User: The target is a cupin type-2 domain-containing protein from a Dehalococcoidia bacterium.

Target sequence: MRIIRQPDVPKEEATNRAIFFGGRVFSQGFVDSNSSKFFNMAVVSFEKGARNKFHVHSSDQILYVTDGTGIVATEDQEHIVSSGTTIHVPAGEKHWHGATGNSEFAHITITSVGSTTEIL

Starting binder: GLSPAEEQAELRQLFRMYREFQARRVERYRESDITYDEAGAEALAEMSGEELALFLRLKERYGPYVQPAQ

Predicted starting complex, target first:
């Protein structure tokens, strides 16, 4: 059993990854292939205005909003989401998400170990 | 150099190869008492020499596009 407090995990800058634009983005990893055969789990934090590009994952993805206000979008719809919201993104569904222009935004992300991301 | 259309075709080929590689890796990792790194090495070893050379070349050229999920 591993018990991990979020404040004890350093935020690592992810801003320079090809999928992000519009502001700074940070990641904190909690569960990965070193500790689970099945789950990746991290917290991703977006400064106001920061977003990812349209993409797909090879696995399902669960997002759970922990802080602030963001946008989650498919090709057809945009949704404003806030703390306490769960978003299930099926494998292969084209989507993007990020902070609004006037709020930071943070969420848990859960994917399968070995999940791939394809930027569109 | 390559045209924009040729670059897109190569990038899509890389995404297909990477997705297939990761699927084989994960299968081995879950079915065996090996590490995730060892499963990766085994999945690479299953590729032909030509397939592996192509995969490595495309990863070198387009590596930023196959980063871990956010």
């Amino acid at each position: 059993m591993r018990i991990i407090r979020q404040p004890d995990v350093p935020k690592e800058e992810a801003t320079n990854r090809a999928i992000f634009f519009g502001g700074r983005v940070f990641s904190q990893g909690f569960v990965d292939s070193n500790s689970s055969k099945f789950f990746n789990m991290a917290v991703v934090s977006f400064e106001k205005g920061a977003r990812n590009k349209f993409h797909v994952h090879s696995s399902d993805q669960i997002l759970y909003v922990t802080d602030g206000t963001g946008i989650v979008a498919t090709e057809d719809q945009e949704h404003i989401v806030s703390s306490g919201t769960t978003i299930h993104v099926p494998a292969g569904e084209k989507h993007w998400h990020g902070a609004t222009g006037n709020s930071e935004f943070a969420h848990i992300t859960i994917t399968s170990v070995g999940s791939t991301t394809e930027i569109l | 150099g390559l045209s924009p259309a040729e670059e897109q075709a190569e990038l899509r080929q890389l995404f297909r190869m990477y997705r297939e590689f990761q699927a084989r890796r994960v299968e081995r990792y879950r079915e065996s008492d090996i590490t995730y790194d060892e499963a990766g090495a085994e999945a690479l070893a299953e590729m032909s020499g030509e397939e592996l050379a192509l995969f490595l070349r495309l990863k070198e050229r387009y590596g930023p596009y196959v980063q871990p999920a956010q």

Model: Every structure and outcome here reflects a computed prediction of the interface rather than a laboratory measurement.

User: What does R30L do in the binder's first helix?

Model: Computed binding goes down. Arginine hydrogen-bonds to the backbone of target K37 and rests against F38. Leucine touches both, but its side chain cannot form that bond, which probably explains the drop.

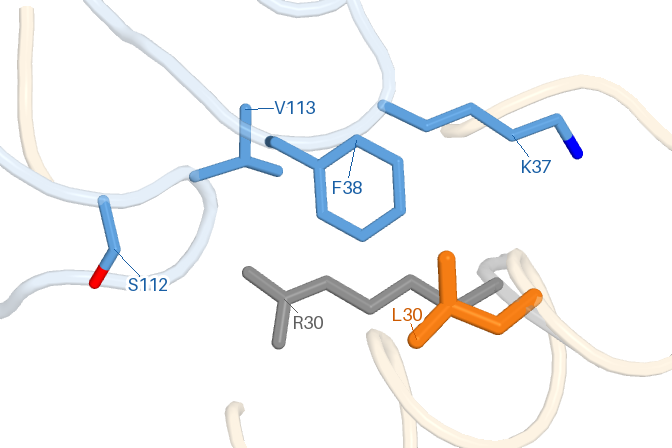
R30L beside target K37 and F38, with the old side chain gray, the new one orange and target residues blue. Dashes in these pictures mark polar contacts in a single prediction; some don't hold up in repeat predictions, and the text doesn't count them.

User: How about F15Y in the first helix with Y36V in the second?

Model: Computed binding falls sharply, and the binder has no reliable placement. In the incumbent, still the starting design, F15 touches target E118, while Y36 covers target S33 and V113. Valine may be too short to replace that ring, though this trial cannot separate the substitutions.

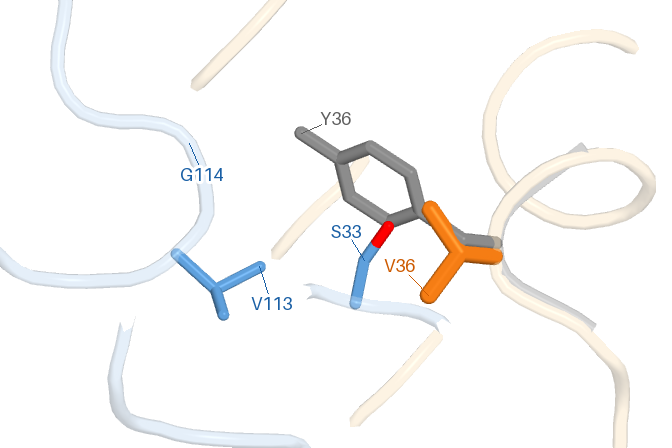
Y36V overlaid on the incumbent's pose, near target S33, V113 and G114.

User: And Y29D with R30W, toward the first helix's end?

Model: Computed binding goes far down, leaving the pose uncertain. Binder Y29 normally lies against target S33, K37 and V113 and hydrogen-bonds to the S33 backbone. The pair removes both that ring and the arginine that bonds to target K37, so either loss could matter.

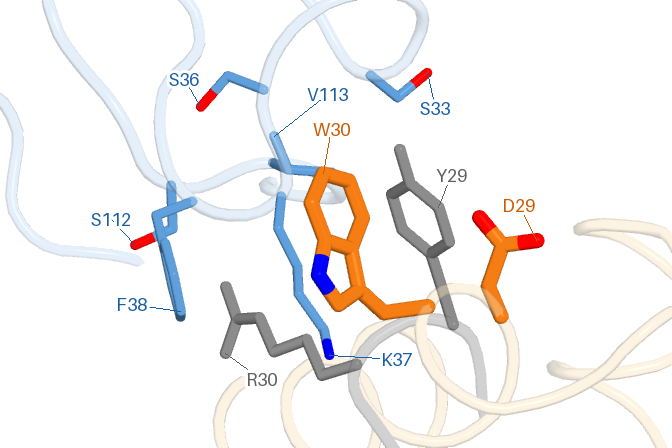
Y29D and R30W near target S33, K37, F38 and V113.

User: What happens with R19E, in the first helix, plus Y36F?

Model: They lower computed binding. Glutamate still meets target S58, phenylalanine still meets target S33 and V113, and binder Q22 gains a hydrogen bond to the target's G114 backbone. The contacts don't explain the decline.

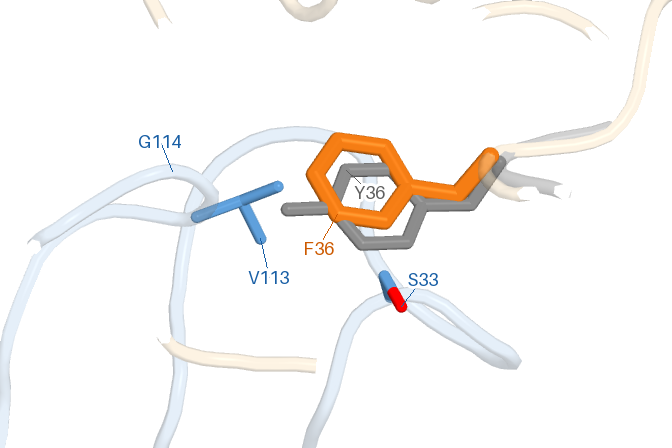
Y36F alongside target S33, V113 and G114.

User: What if F15Y is paired with P64E in the third helix?

Model: Computed binding goes up, and both substitutions enter the incumbent. Tyrosine keeps the contact with target E118 and adds a hydrogen bond to the I119 backbone. Glutamate settles against target A18, which proline only grazed. Either could be responsible.

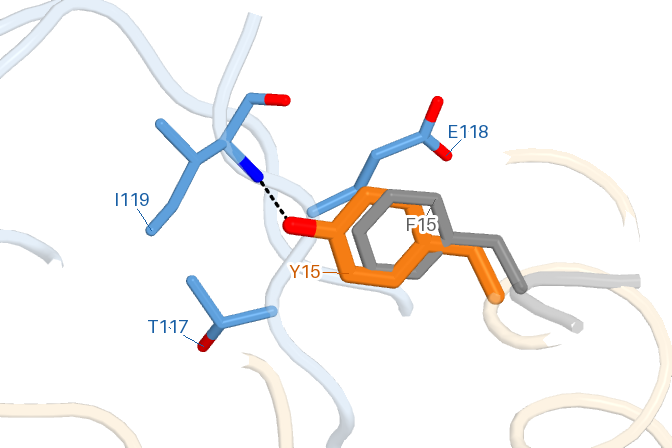
F15Y next to target T117, E118 and I119.

User: How does K59Y fare, also in the third helix?

Model: It raises computed binding and is carried forward. Neither lysine nor tyrosine touches the target consistently, so the contacts offer no explanation.

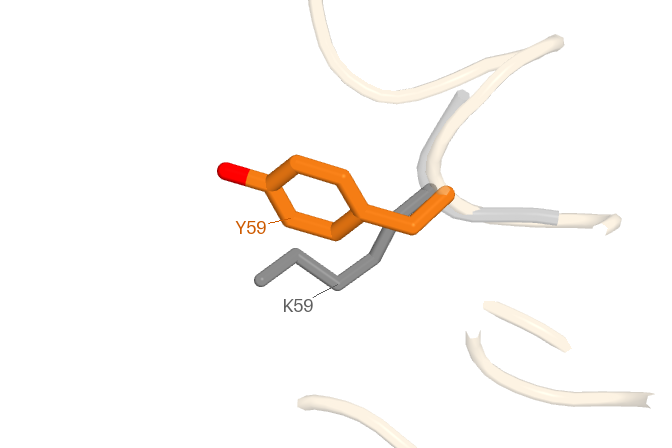
K59Y, with no target residue near enough to draw.

User: What about E64W?

Model: Computed binding stays about level, so E64 remains. In this incumbent the glutamate only brushes target A18, whereas tryptophan spreads across N16, R17 and A18. Covering more of that target loop brings no evident benefit.

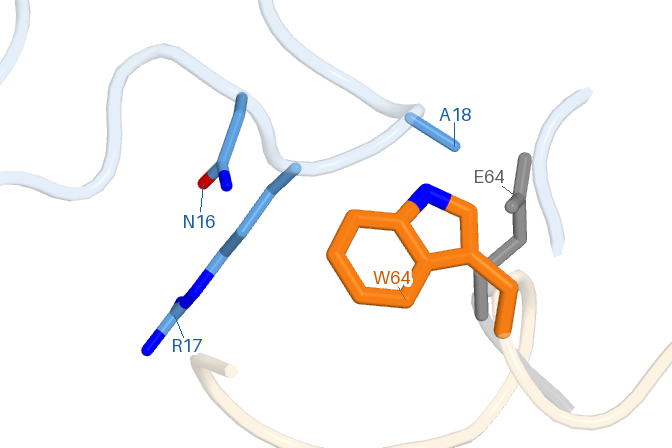
E64W by target N16, R17 and A18.

User: And Q22L with Y29F, both in the first helix?

Model: Computed binding drops steeply, with no dependable pose. Binder Q22 had lain against target G114 and T116. Phenylalanine lacks the hydroxyl that lets binder Y29 bond to the target's S33 backbone, a plausible cause that this pairing doesn't isolate.

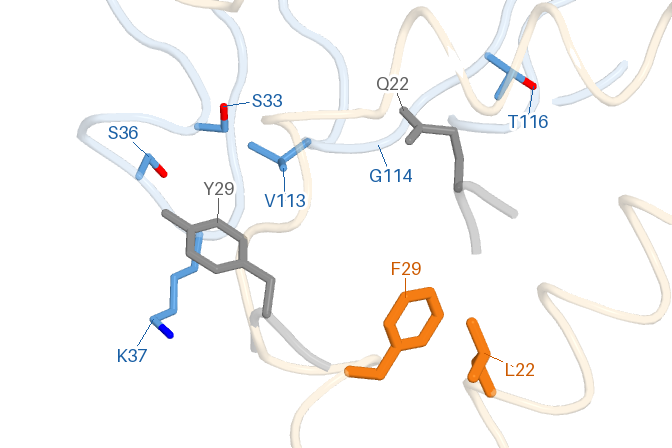
Y29F and Q22L overlaid on the incumbent's pose, near target S33, K37, G114 and T116.

User: What comes of Y29W with R30E?

Model: Computed binding goes down. Tryptophan keeps tyrosine's neighbors but loses the hydrogen bond to target S33. Glutamate gives up arginine's bond to target K37 and its contact with F38. Binder V26 also leaves target V113, and binder S32 loses its bond to target K37, suggesting the whole patch loosens.

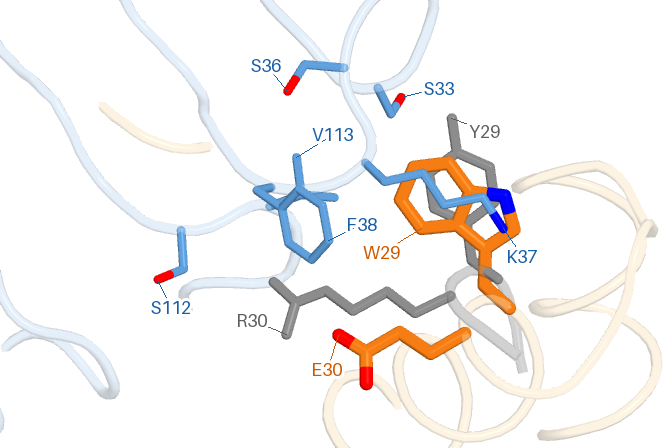
Y29W and R30E beside target S33, K37, F38 and V113.

User: How about R12Y, earlier in that helix, with R30K?

Model: This pair reduces computed binding. Binder R12 loses its hydrogen bond to the backbone of target I119. Lysine at position 30 still touches target F38 but misses the K37 backbone, so charge alone seems insufficient for that bond. Binder V26 and Y29 also lose touch with target V113 and S33, respectively.

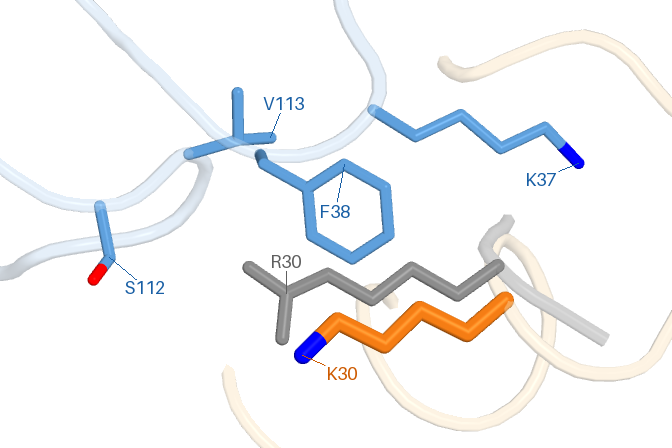
R30K near target K37 and F38.

User: What do Y15L and Y29W do together?

Model: Computed binding goes down heavily, and no trustworthy pose emerges. The binder's tyrosines had bonded to the target backbone, Y15 at I119 and Y29 at S33. Removing both hydroxyls may release the helix at widely separated points.

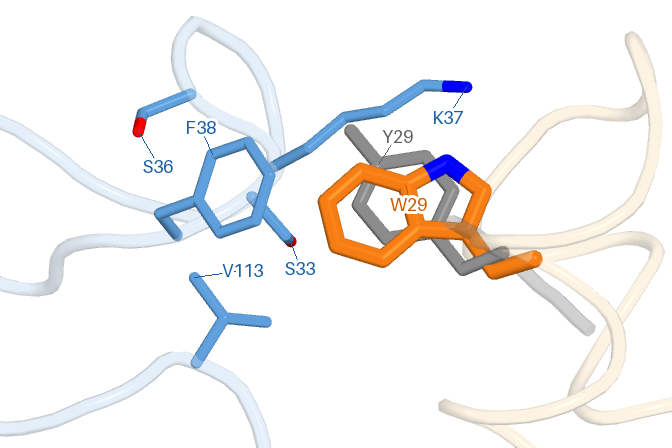
Y29W with target S33, K37 and V113.

User: And Q70Y, at the tip of the binder's tail?

Model: Computed binding rises, and Y70 joins the incumbent. Glutamine only skimmed the target. Tyrosine nestles among target A14, R17, I19, F20 and V44 and hydrogen-bonds to R17, while its backbone bonds to target Q61 and H97. Binder Q67 and A69 gain contacts with target I19 and T111, respectively. A ring with a polar tip appears to suit this partly hydrophobic site and anchor the tail.

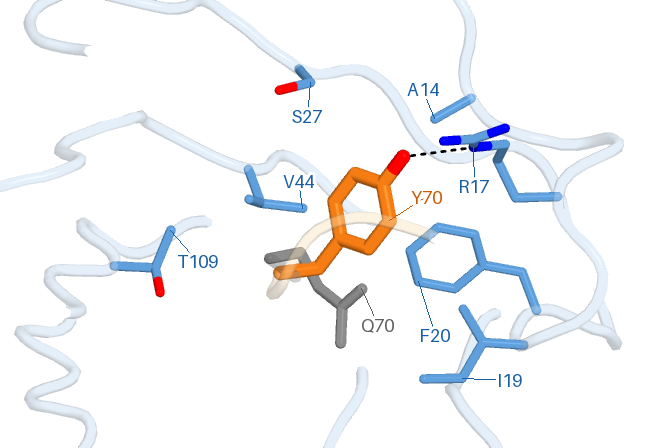
Q70Y among target A14, R17, I19, F20 and V44.

User: What follows from Y36T with Y70I?

Model: A large fall in computed binding. Threonine keeps target S33 but loses V113. Isoleucine touches target R17, F20 and V44 without the hydrogen bonds Y70 made. Although binder P68 gains a backbone bond to target R17, the new contacts of binder Q67 and A69 disappear, as does a salt bridge from binder R19 to target E118. Both smaller side chains may underfill their sites.

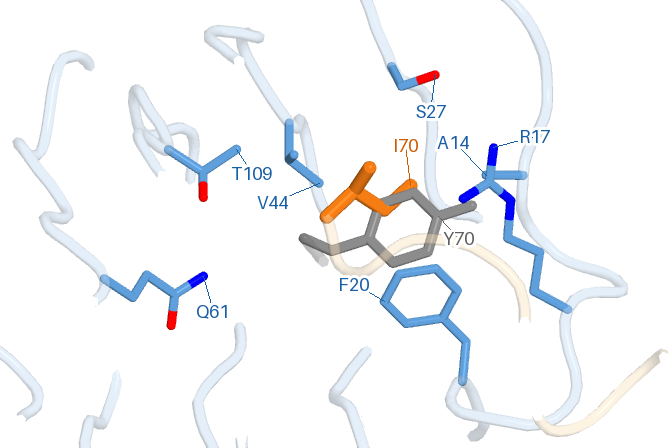
Y70I among target R17, F20, V44 and Q61.

User: How does Y29W do with Q67E in the tail?

Model: Computed binding goes a long way down. Glutamate keeps glutamine's contacts with target I19 and I119, adding R17, T117 and a bond to the A18 backbone. However, tryptophan again lacks the bond to target S33. Binder R19 loses its salt bridge, and binder V26 and Y70 stop resting against target V113 and R17, respectively. These losses seem to outweigh the gains, though neither substitution can be blamed alone.

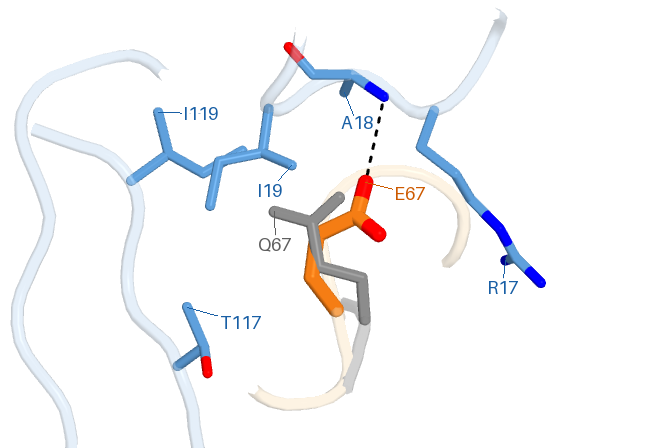
Q67E near target R17, A18, I19, T117 and I119.

User: What about I34V, in the loop after the first helix?

Model: Computed binding hardly moves, and the incumbent stands. Isoleucine only grazes target K37 and valine makes no lasting contact, so there seems little to lose.

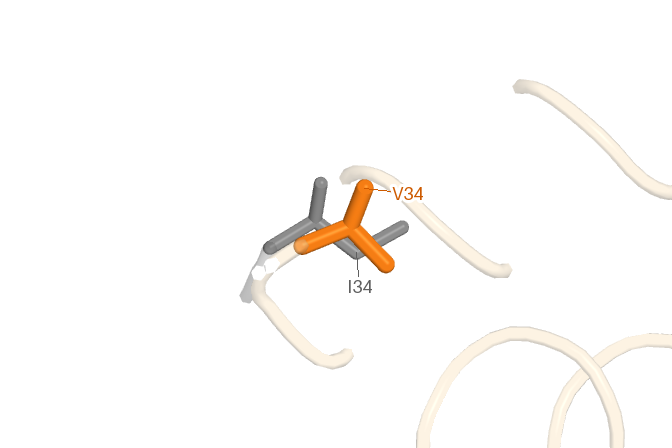
I34V, with no target residue within drawing range.

User: And Q22M?

Model: Computed binding is about the same, so Q22 stays. Methionine lies against target G114 and T116 just as glutamine does, suggesting that the amide is dispensable.

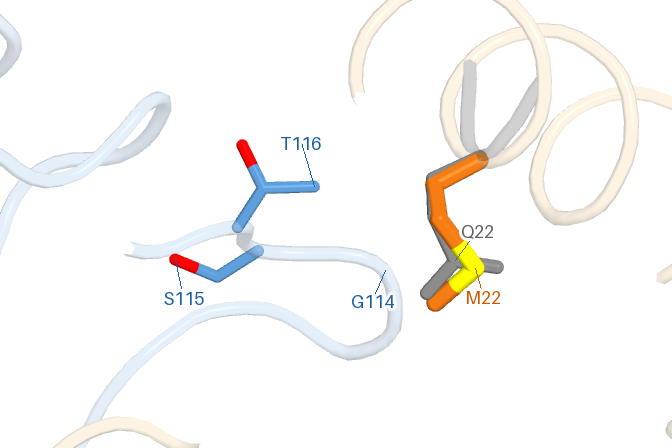
Q22M beside target G114, S115 and T116.

User: What does S32H do in the binder's loop?

Model: It leaves computed binding essentially unchanged and isn't kept. Both residues bond to target K37 through their own backbone, which probably explains the tolerance.

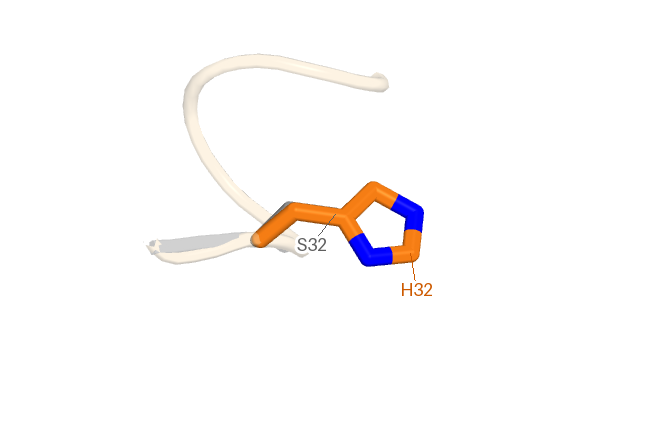
S32H, with no target residue close enough to show.

User: Which design is best overall, and what does this target want from a binder?

Model: The best carries F15Y, K59Y, P64E and Q70Y, and its computed binding is far above that of the start.

Final binder: GLSPAEEQAELRQLYRMYREFQARRVERYRESDITYDEAGAEALAEMSGEELALFLRLYERYGEYVQPAY

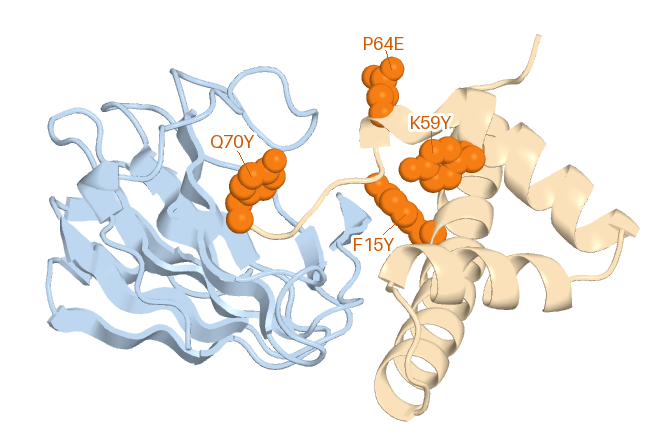
The final complex, with the target pale blue, the binder pale orange and the side chains changed from the start as orange spheres.

The predictions favor tyrosines that combine a broad ring with hydrogen bonding: binder Y15 at target E118 and I119, binder Y29 at target S33, K37 and V113, and binder Y70 among target R17, I19, F20 and V44. They also favor arginine at position 30, reaching the target's K37 backbone. Positions 30 and 70 have support from single substitutions. The case for Y15 and Y29 rests on pairs, as does that for keeping binder R12, R19 and Y36.

Binder Y59 is favored for unclear reasons, while positions 22, 32, 34 and 64 tolerate methionine, histidine, valine and tryptophan, respectively. The predictions argue against shrinking the interface tyrosines or trading hydrogen bonds to the target's backbone for bulk alone.